# Reading a nanobody interface with a bacterial JAB domain protein

Target, a bacterial JAB domain-containing protein: MTNESTLFLRANGKKLKLSHAVILKMKEYRQDAYWKTEAGGILLGRHIIESKDIIVDSISTPLSGDKQTRFSFFRKAKRHQKLIDKVWHESNGTLNYLGEWHTHPESLPSPSNIDLRNWKRKLKQDKFYSDYLYFIIVGIQEIFVWEGCKSTYNINKLQKET

Starting binder, a nanobody (VHH): QVQLVESGGGLVQTGDSLRLSCAASGRTDSILLMGWFRQAPGKERELVAAINWNRGYTYYADFAKGRFTISRDNAKNMLYLRMSSLKPEDTAVYYCAANTRPSNKPGEAAFDYWGQGTQVTVSS

Predicted complex (target, then binder):
């Protein structure tokens, strides 16, 4: 068993960590067979005060019980703020909305023009506590991560550390 | 609810080409995946080709690669299968299928909606 977390280098020199559990759950939804369709959800986790690293602790999935976190519901952007506020309150401020993830049926995924427009819209319209959101695309072979900056609307692919 | 109606089947000779069509109606804005399946007498139903509805990625069964082309027209809610270099082994009822929700079930069990089928017969 590989008990691997995956680390990504942020532009500020700090790390984004995807927990092992998150990686395993994302891999369940890989579009590696013809019957598998696009799946996705939200990213939840912590901002580590001392190191300023970010940890993705959990994700929602299309089959999540909470209607507000299901992928189809989440894609309706007007409801993101309620979800962000709910997560903050229910965790007493310890679990944050960090962004979103979805799958592509390609080995090495890249965002579509539709993906990029949606990501920029979320940076401009959603209210959240941090200066950044994270966008993850799960391909068949690789998981890639982008960081979106709220102040500049720049979206940059993060380099995987390993 | 989605309704699917196939057309374009018929009797052809070995080596001929044929184009199947499938018209989708109803809640077509929720379609995620469409495909063509076939069933020959005495055999299990098998995938021919599938297409991701929004992104357009395609998958082909081995026997179809190089001879068959799946395509779609999202504006007209049409799915197509162009079959070329037809062989007697391609004789089967061809079905259009679709799903509208992510599924835990593999293979054809992932498809919720099916057409009635259209017969393709390839004579030697």

The site lay mostly on target loops. One stretch presented Tyr34, Trp35 and Thr37, with Pro62 and Leu63 nearby. A more polar region held Glu38, His102, His104 and the helical Asp115, bordered by Pro105, Glu106 and Ile114.

All structures and binding changes here came from a model's predictions, not from measurement. Numbering is sequential along each chain, not an antibody scheme. Every edit was made in the binder, and each mutant was compared with the parent sequence, the best design up to that point.

## CDR2 and its neighboring loops

The mutant combining Y57R, K105Y and G107D ranked far lower. In CDR2, Tyr57 had rested on target Pro105 and hydrogen-bonded to target Glu106, while Lys105 and Gly107 in CDR3 only grazed target Trp35. The mutant could not be placed reliably, so no single edit could be blamed.

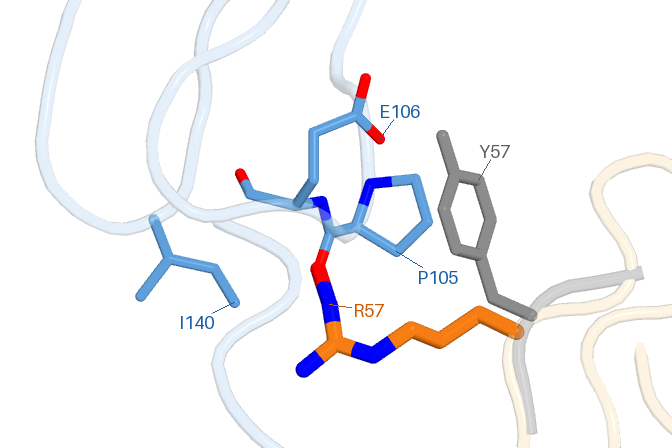
Y57R near target Pro105, Glu106 and Ile140, with the old side chain gray, the new one orange and target residues blue. In every panel, a dashed line is a polar contact in that particular model; the text goes by what most predictions agree on, which may be fewer bonds.

Together, L33K, R55N and Y57G were predicted to weaken binding greatly, leaving no dependable pose. Binder Leu33 in CDR1 had lain against target Trp35 and Thr37, and binder Arg55 had formed salt bridges with target Glu38 and Asp115. Charging a hydrophobic position while removing that cation and the Tyr57 ring probably sacrificed too much.

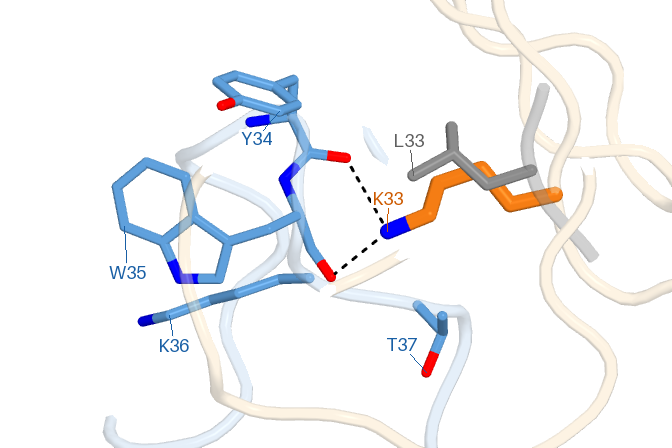
L33K beside target Tyr34, Trp35, Lys36 and Thr37.

## The loops around target Trp35

P106I was predicted to strengthen binding and entered the parent sequence. Both side chains at this CDR3 position touched target Trp35, but isoleucine may have covered the indole better or freed the backbone. Elsewhere, binder Phe37 reached target Tyr34, and binder Arg55 gained a hydrogen bond to target His102.

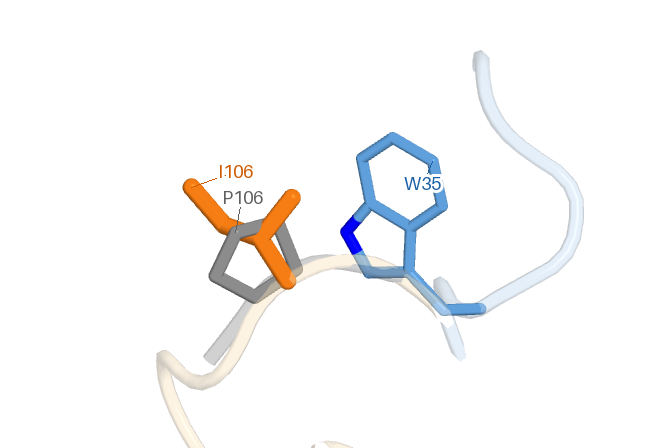
P106I next to target Trp35.

With I106G, predicted binding was much weaker. Glycine left no side chain to meet target Trp35, and the pose became uncertain. Lost surface and added loop flexibility were both plausible causes.

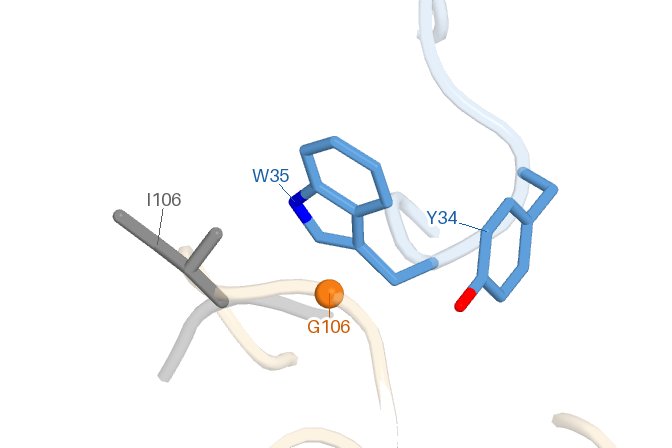
I106G near target Tyr34 and Trp35.

The combination of L32I, K105G and E108P ranked far lower. Binder Leu32 had contacted target Thr37 and Phe74, and the backbone of binder Glu108 had hydrogen-bonded to target Tyr34. Glycine and proline could both have reshaped CDR3, but without a trustworthy pose the cause stayed open.

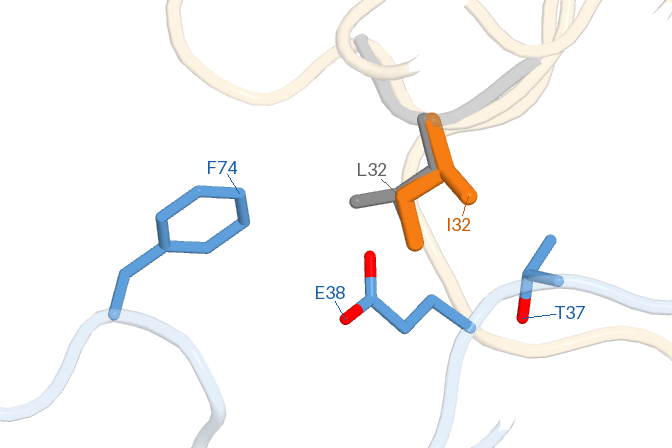
L32I near target Thr37, Glu38 and Phe74, with the mutant overlaid on the parent's pose.

## CDR1 and the flanking positions

N52D left predicted binding about the same and was not kept. Asparagine and aspartate at this CDR2 position both merely brushed target Gln31 and Glu38, perhaps too lightly for the charge to matter.

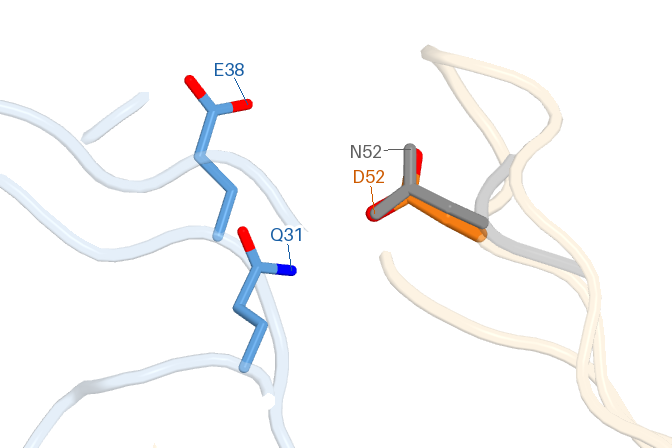
N52D near target Gln31 and Glu38.

L33M was predicted to weaken binding. Methionine met target Tyr34 instead of Trp35 and Thr37, and a new contact between binder Tyr59 and target Ala33 did not compensate. Branched leucine apparently fitted this spot better than a flexible chain.

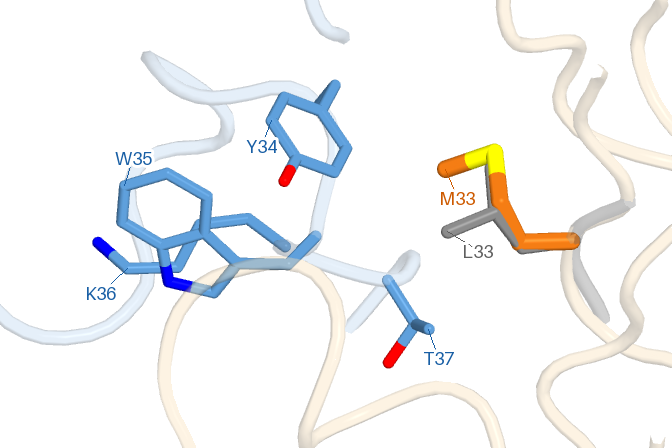
L33M among target Tyr34, Trp35, Lys36 and Thr37.

Predicted binding was far weaker for L33P with P102A and G107A, and the model settled on no reliable arrangement. The edits replaced binder Leu33 again and shrank binder Pro102, which had leaned on target Pro62. Lost hydrophobic surface or altered loop shapes could have been responsible.

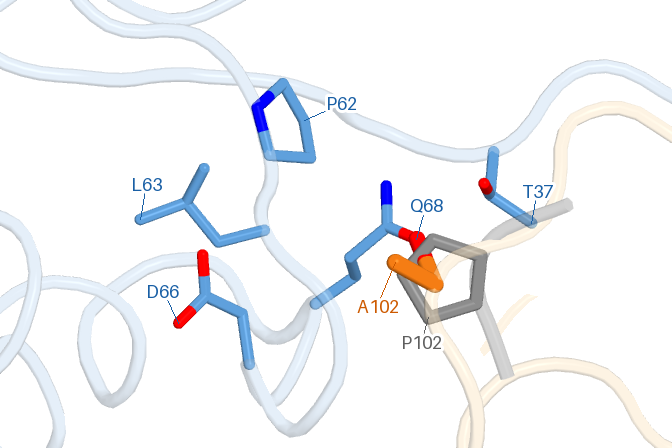
P102A near target Thr37, Pro62 and Leu63.

## The acidic region and its rim

The CDR2 edits N52T, N54L and R55K ranked higher together and were carried forward. Thr52 stayed peripheral. Asn54 had only skimmed target Phe74, whereas Leu54 settled against target Ile114. Lys55 kept the salt bridges to target Glu38 and Asp115 and also touched Ile114. The gain plausibly came from adding hydrophobic contact while preserving the charge pairing, though the edits were not separated here.

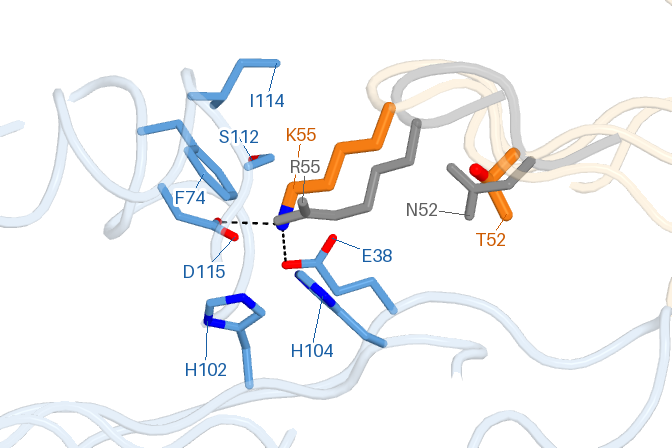
R55K and N52T with target Glu38, His102, His104, Ile114 and Asp115.

Y59W, N99I and I106R were jointly predicted to strengthen binding, giving a new parent sequence. In CDR2, Tyr59 had contacted target Tyr34, and the larger Trp59 also reached target Ala33 and Pro105. In CDR3, Ile99 turned a glancing approach to target Trp35 and Thr37 into nonpolar packing, while Arg106 stayed against Trp35. Binder Leu33 and Phe111 lost contact with that tryptophan, but broader coverage overall may have outweighed this.

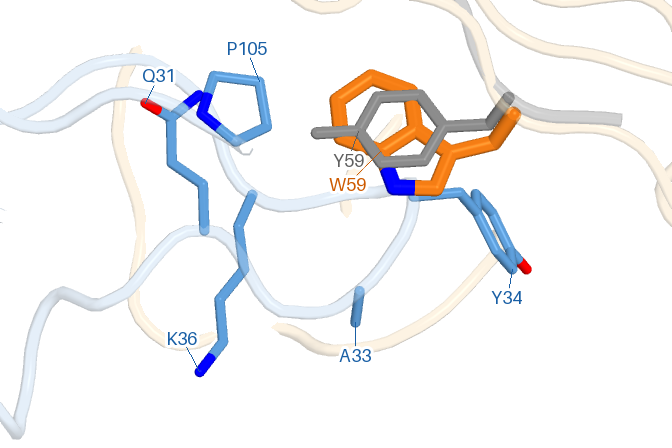
Y59W beside target Ala33, Tyr34 and Pro105.

The mutant carrying L54S, K55R and Y57F ranked lower. Ser54 lost target Ile114, and Phe57 retained target Pro105 but not the hydrogen bonds to target His104 and Glu106. Arg55 kept the salt bridges, so the cost did not seem to come from lost charge pairing.

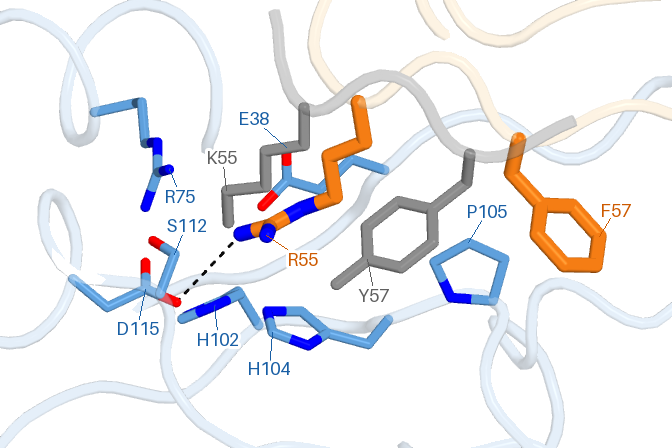
K55R and Y57F with target Glu38, His104, Pro105 and Asp115.

With Y57V alone, predicted binding was weaker. Tyrosine had spanned target His104, Pro105 and Glu106, but valine reached only Pro105, and binder Leu54 also left target Ile114. This suggested that a broad ring helped seat CDR2.

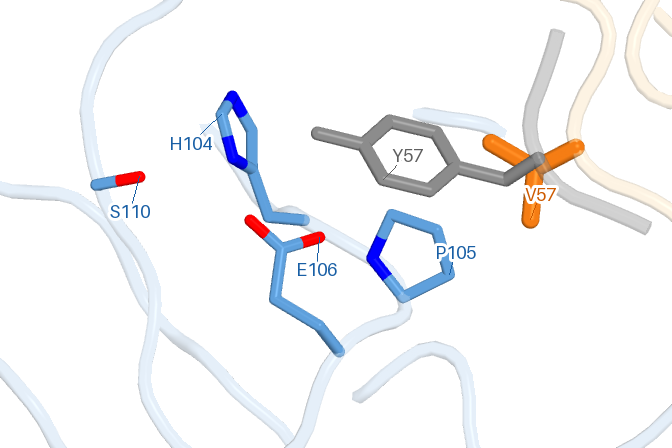
Y57V near target His104, Pro105 and Glu106.

On its own, K55R was predicted to weaken binding. Arginine still paired with target Glu38 and Asp115, but it hydrogen-bonded to target Ser112 instead of His104, and binder Leu54 lost target Ile114. The bulkier guanidinium group may have displaced its neighbor, so even a swap that conserved charge had a cost.

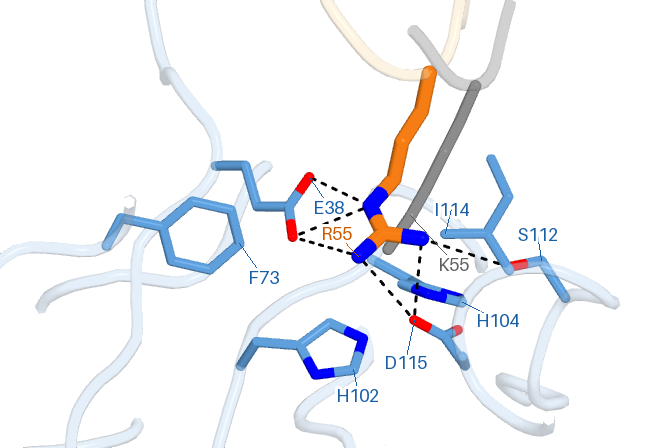
K55R among target Glu38, His104, Ser112, Ile114 and Asp115.

## CDR3 and the aromatic surface

I99V ranked about level with the parent sequence, which was retained. Valine kept target Thr37 but lost Trp35, while binder Leu33 and Phe111 regained that ring. Neighbors appeared able to cover for the shorter side chain.

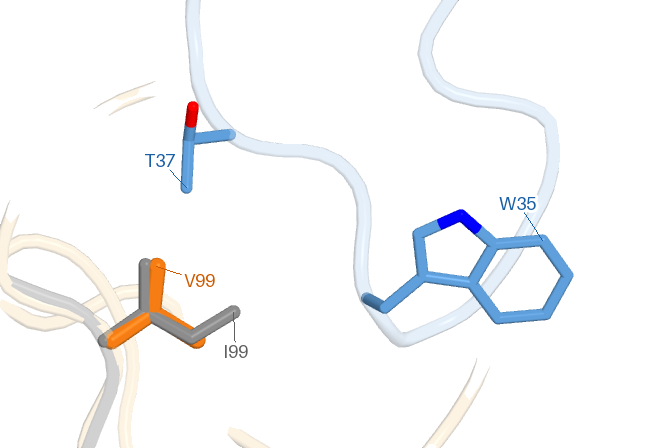
I99V beside target Trp35 and Thr37.

Combining S103G, R106L and G107E made predicted binding much weaker, with no credible pose. Binder Ser103 had only grazed target Leu63, while binder Arg106 had lain against target Trp35. Since isoleucine had served at 106, losing the charge there was not an obvious explanation. An acid at 107 had now appeared in two poorly ranked mutants, though never alone.

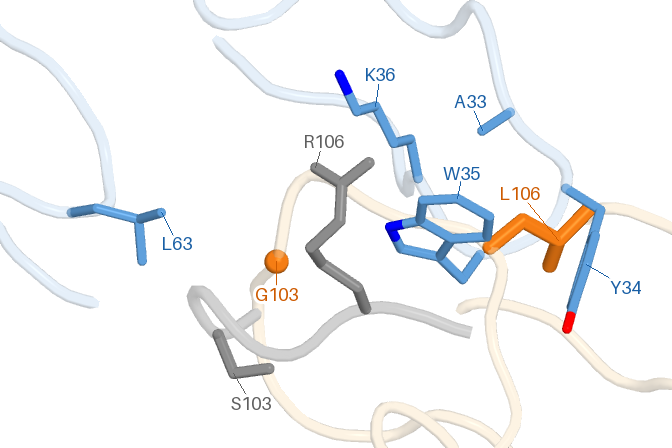
S103G and R106L near target Tyr34, Trp35 and Leu63, with the mutant overlaid on the parent's pose.

The set Y57F, P102M, N104Q and G107R ranked higher and became the parent sequence. Pro102 had by then been making little contact, whereas Met102 reached target Tyr29, Ala39, Pro62 and Leu63. Arg107 lay against target Trp35, where a cation can interact favorably with the ring, and Gln104 remained marginal. Phe57 still covered target His104, Pro105 and Glu106, suggesting that the hydroxyl was dispensable here. The new packing may have outweighed the lost hydrogen bonds, including that from the binder Glu108 backbone, but no edit could take sole credit.

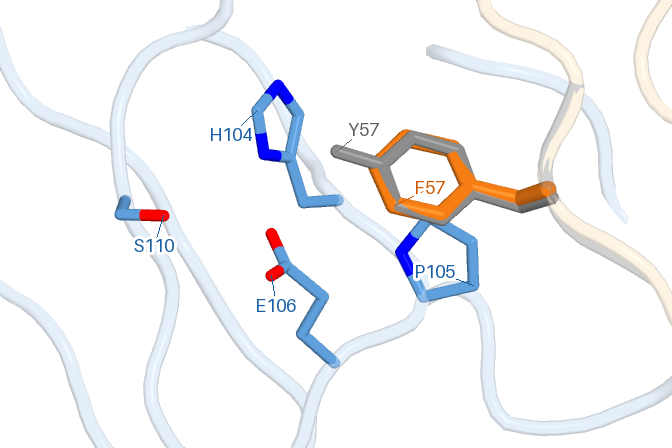
Y57F alongside target His104, Pro105 and Glu106.

## CDR2 between target Tyr34 and the acidic region

A50W was predicted to weaken binding sharply. Alanine had scarcely met target Tyr34, while tryptophan contacted Tyr34 and target Pro105 and hydrogen-bonded to the Tyr34 backbone. However, binder Trp59 lost both of those partners, and binder Lys55 lost its packing against target Glu38. The new ring probably crowded out a neighbor that had already served that surface.

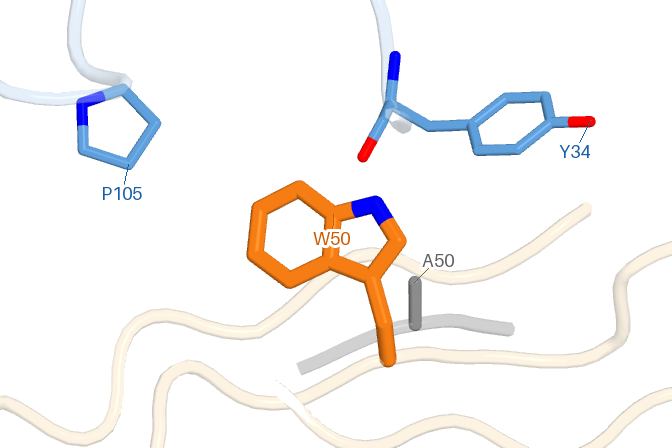
A50W next to target Tyr34 and Pro105.

With L54N, K55R and R107K, predicted binding was weaker. Asn54 gave up target Ile114, and binder Phe57 slipped off target His104. Arg55 added a hydrogen bond to target Ser112, and Lys107 touched target Tyr34 as well as Trp35, yet neither made up the difference. As in the other K55R mutants, position 54 no longer packed against Ile114.

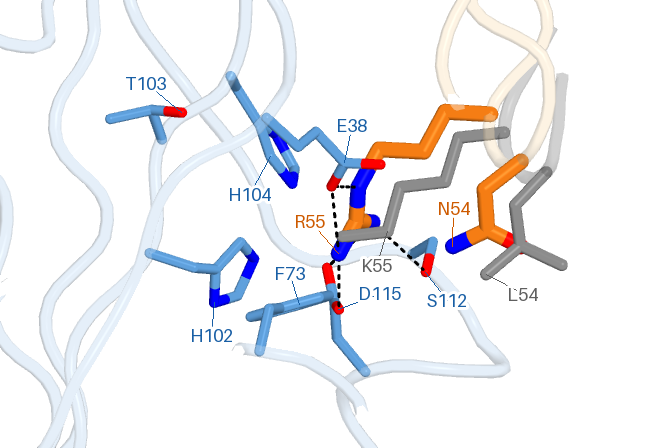
K55R and L54N with target Glu38, His102, His104, Ser112 and Asp115.

## The interface as a whole

The best design was the mutant that introduced Y57F, P102M, N104Q and G107R, on top of N52T, N54L, R55K, Y59W, N99I and I106R. It ranked far above the start and had a confidently predicted interface.

Its sequence: QVQLVESGGGLVQTGDSLRLSCAASGRTDSILLMGWFRQAPGKERELVAAITWLKGFTWYADFAKGRFTISRDNAKNMLYLRMSSLKPEDTAVYYCAAITRMSQKRREAAFDYWGQGTQVTVSS

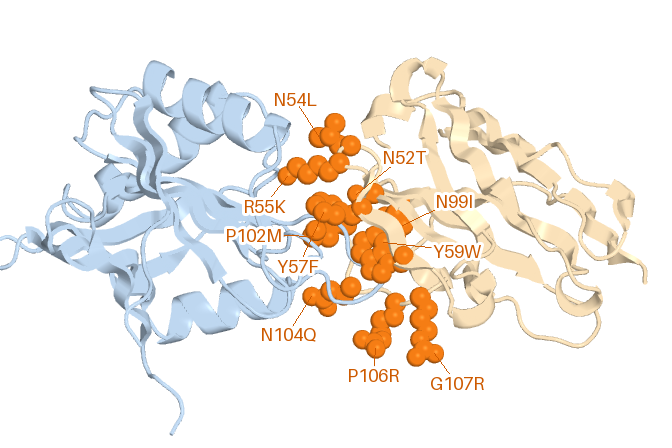
The whole final complex, with the target pale blue, the binder pale orange and side chains that differ from the start as orange spheres.

The predictions favored enclosing the target's exposed aromatics. Binder Phe37, Leu47, Trp59 and Phe111 surrounded target Tyr34, while binder Ile99, Arg106, Arg107 and Ala110 covered target Trp35. Binder Leu32 and Leu33 met target Thr37, and the long, nonpolar Met102 of the binder reached the patch around target Pro62.

In CDR2, they favored a cation at 55 for target Glu38 and Asp115, preferably lysine when Leu54 lay against target Ile114. Position 57 suited an aromatic ring over target Pro105, and position 99 accepted either isoleucine or valine.

The predictions argued against tryptophan at binder position 50, methionine at 33, valine at 57 and glycine at 106. Polar residues at 54 and acids at 107 also looked unfavorable, though that evidence came only from combined edits.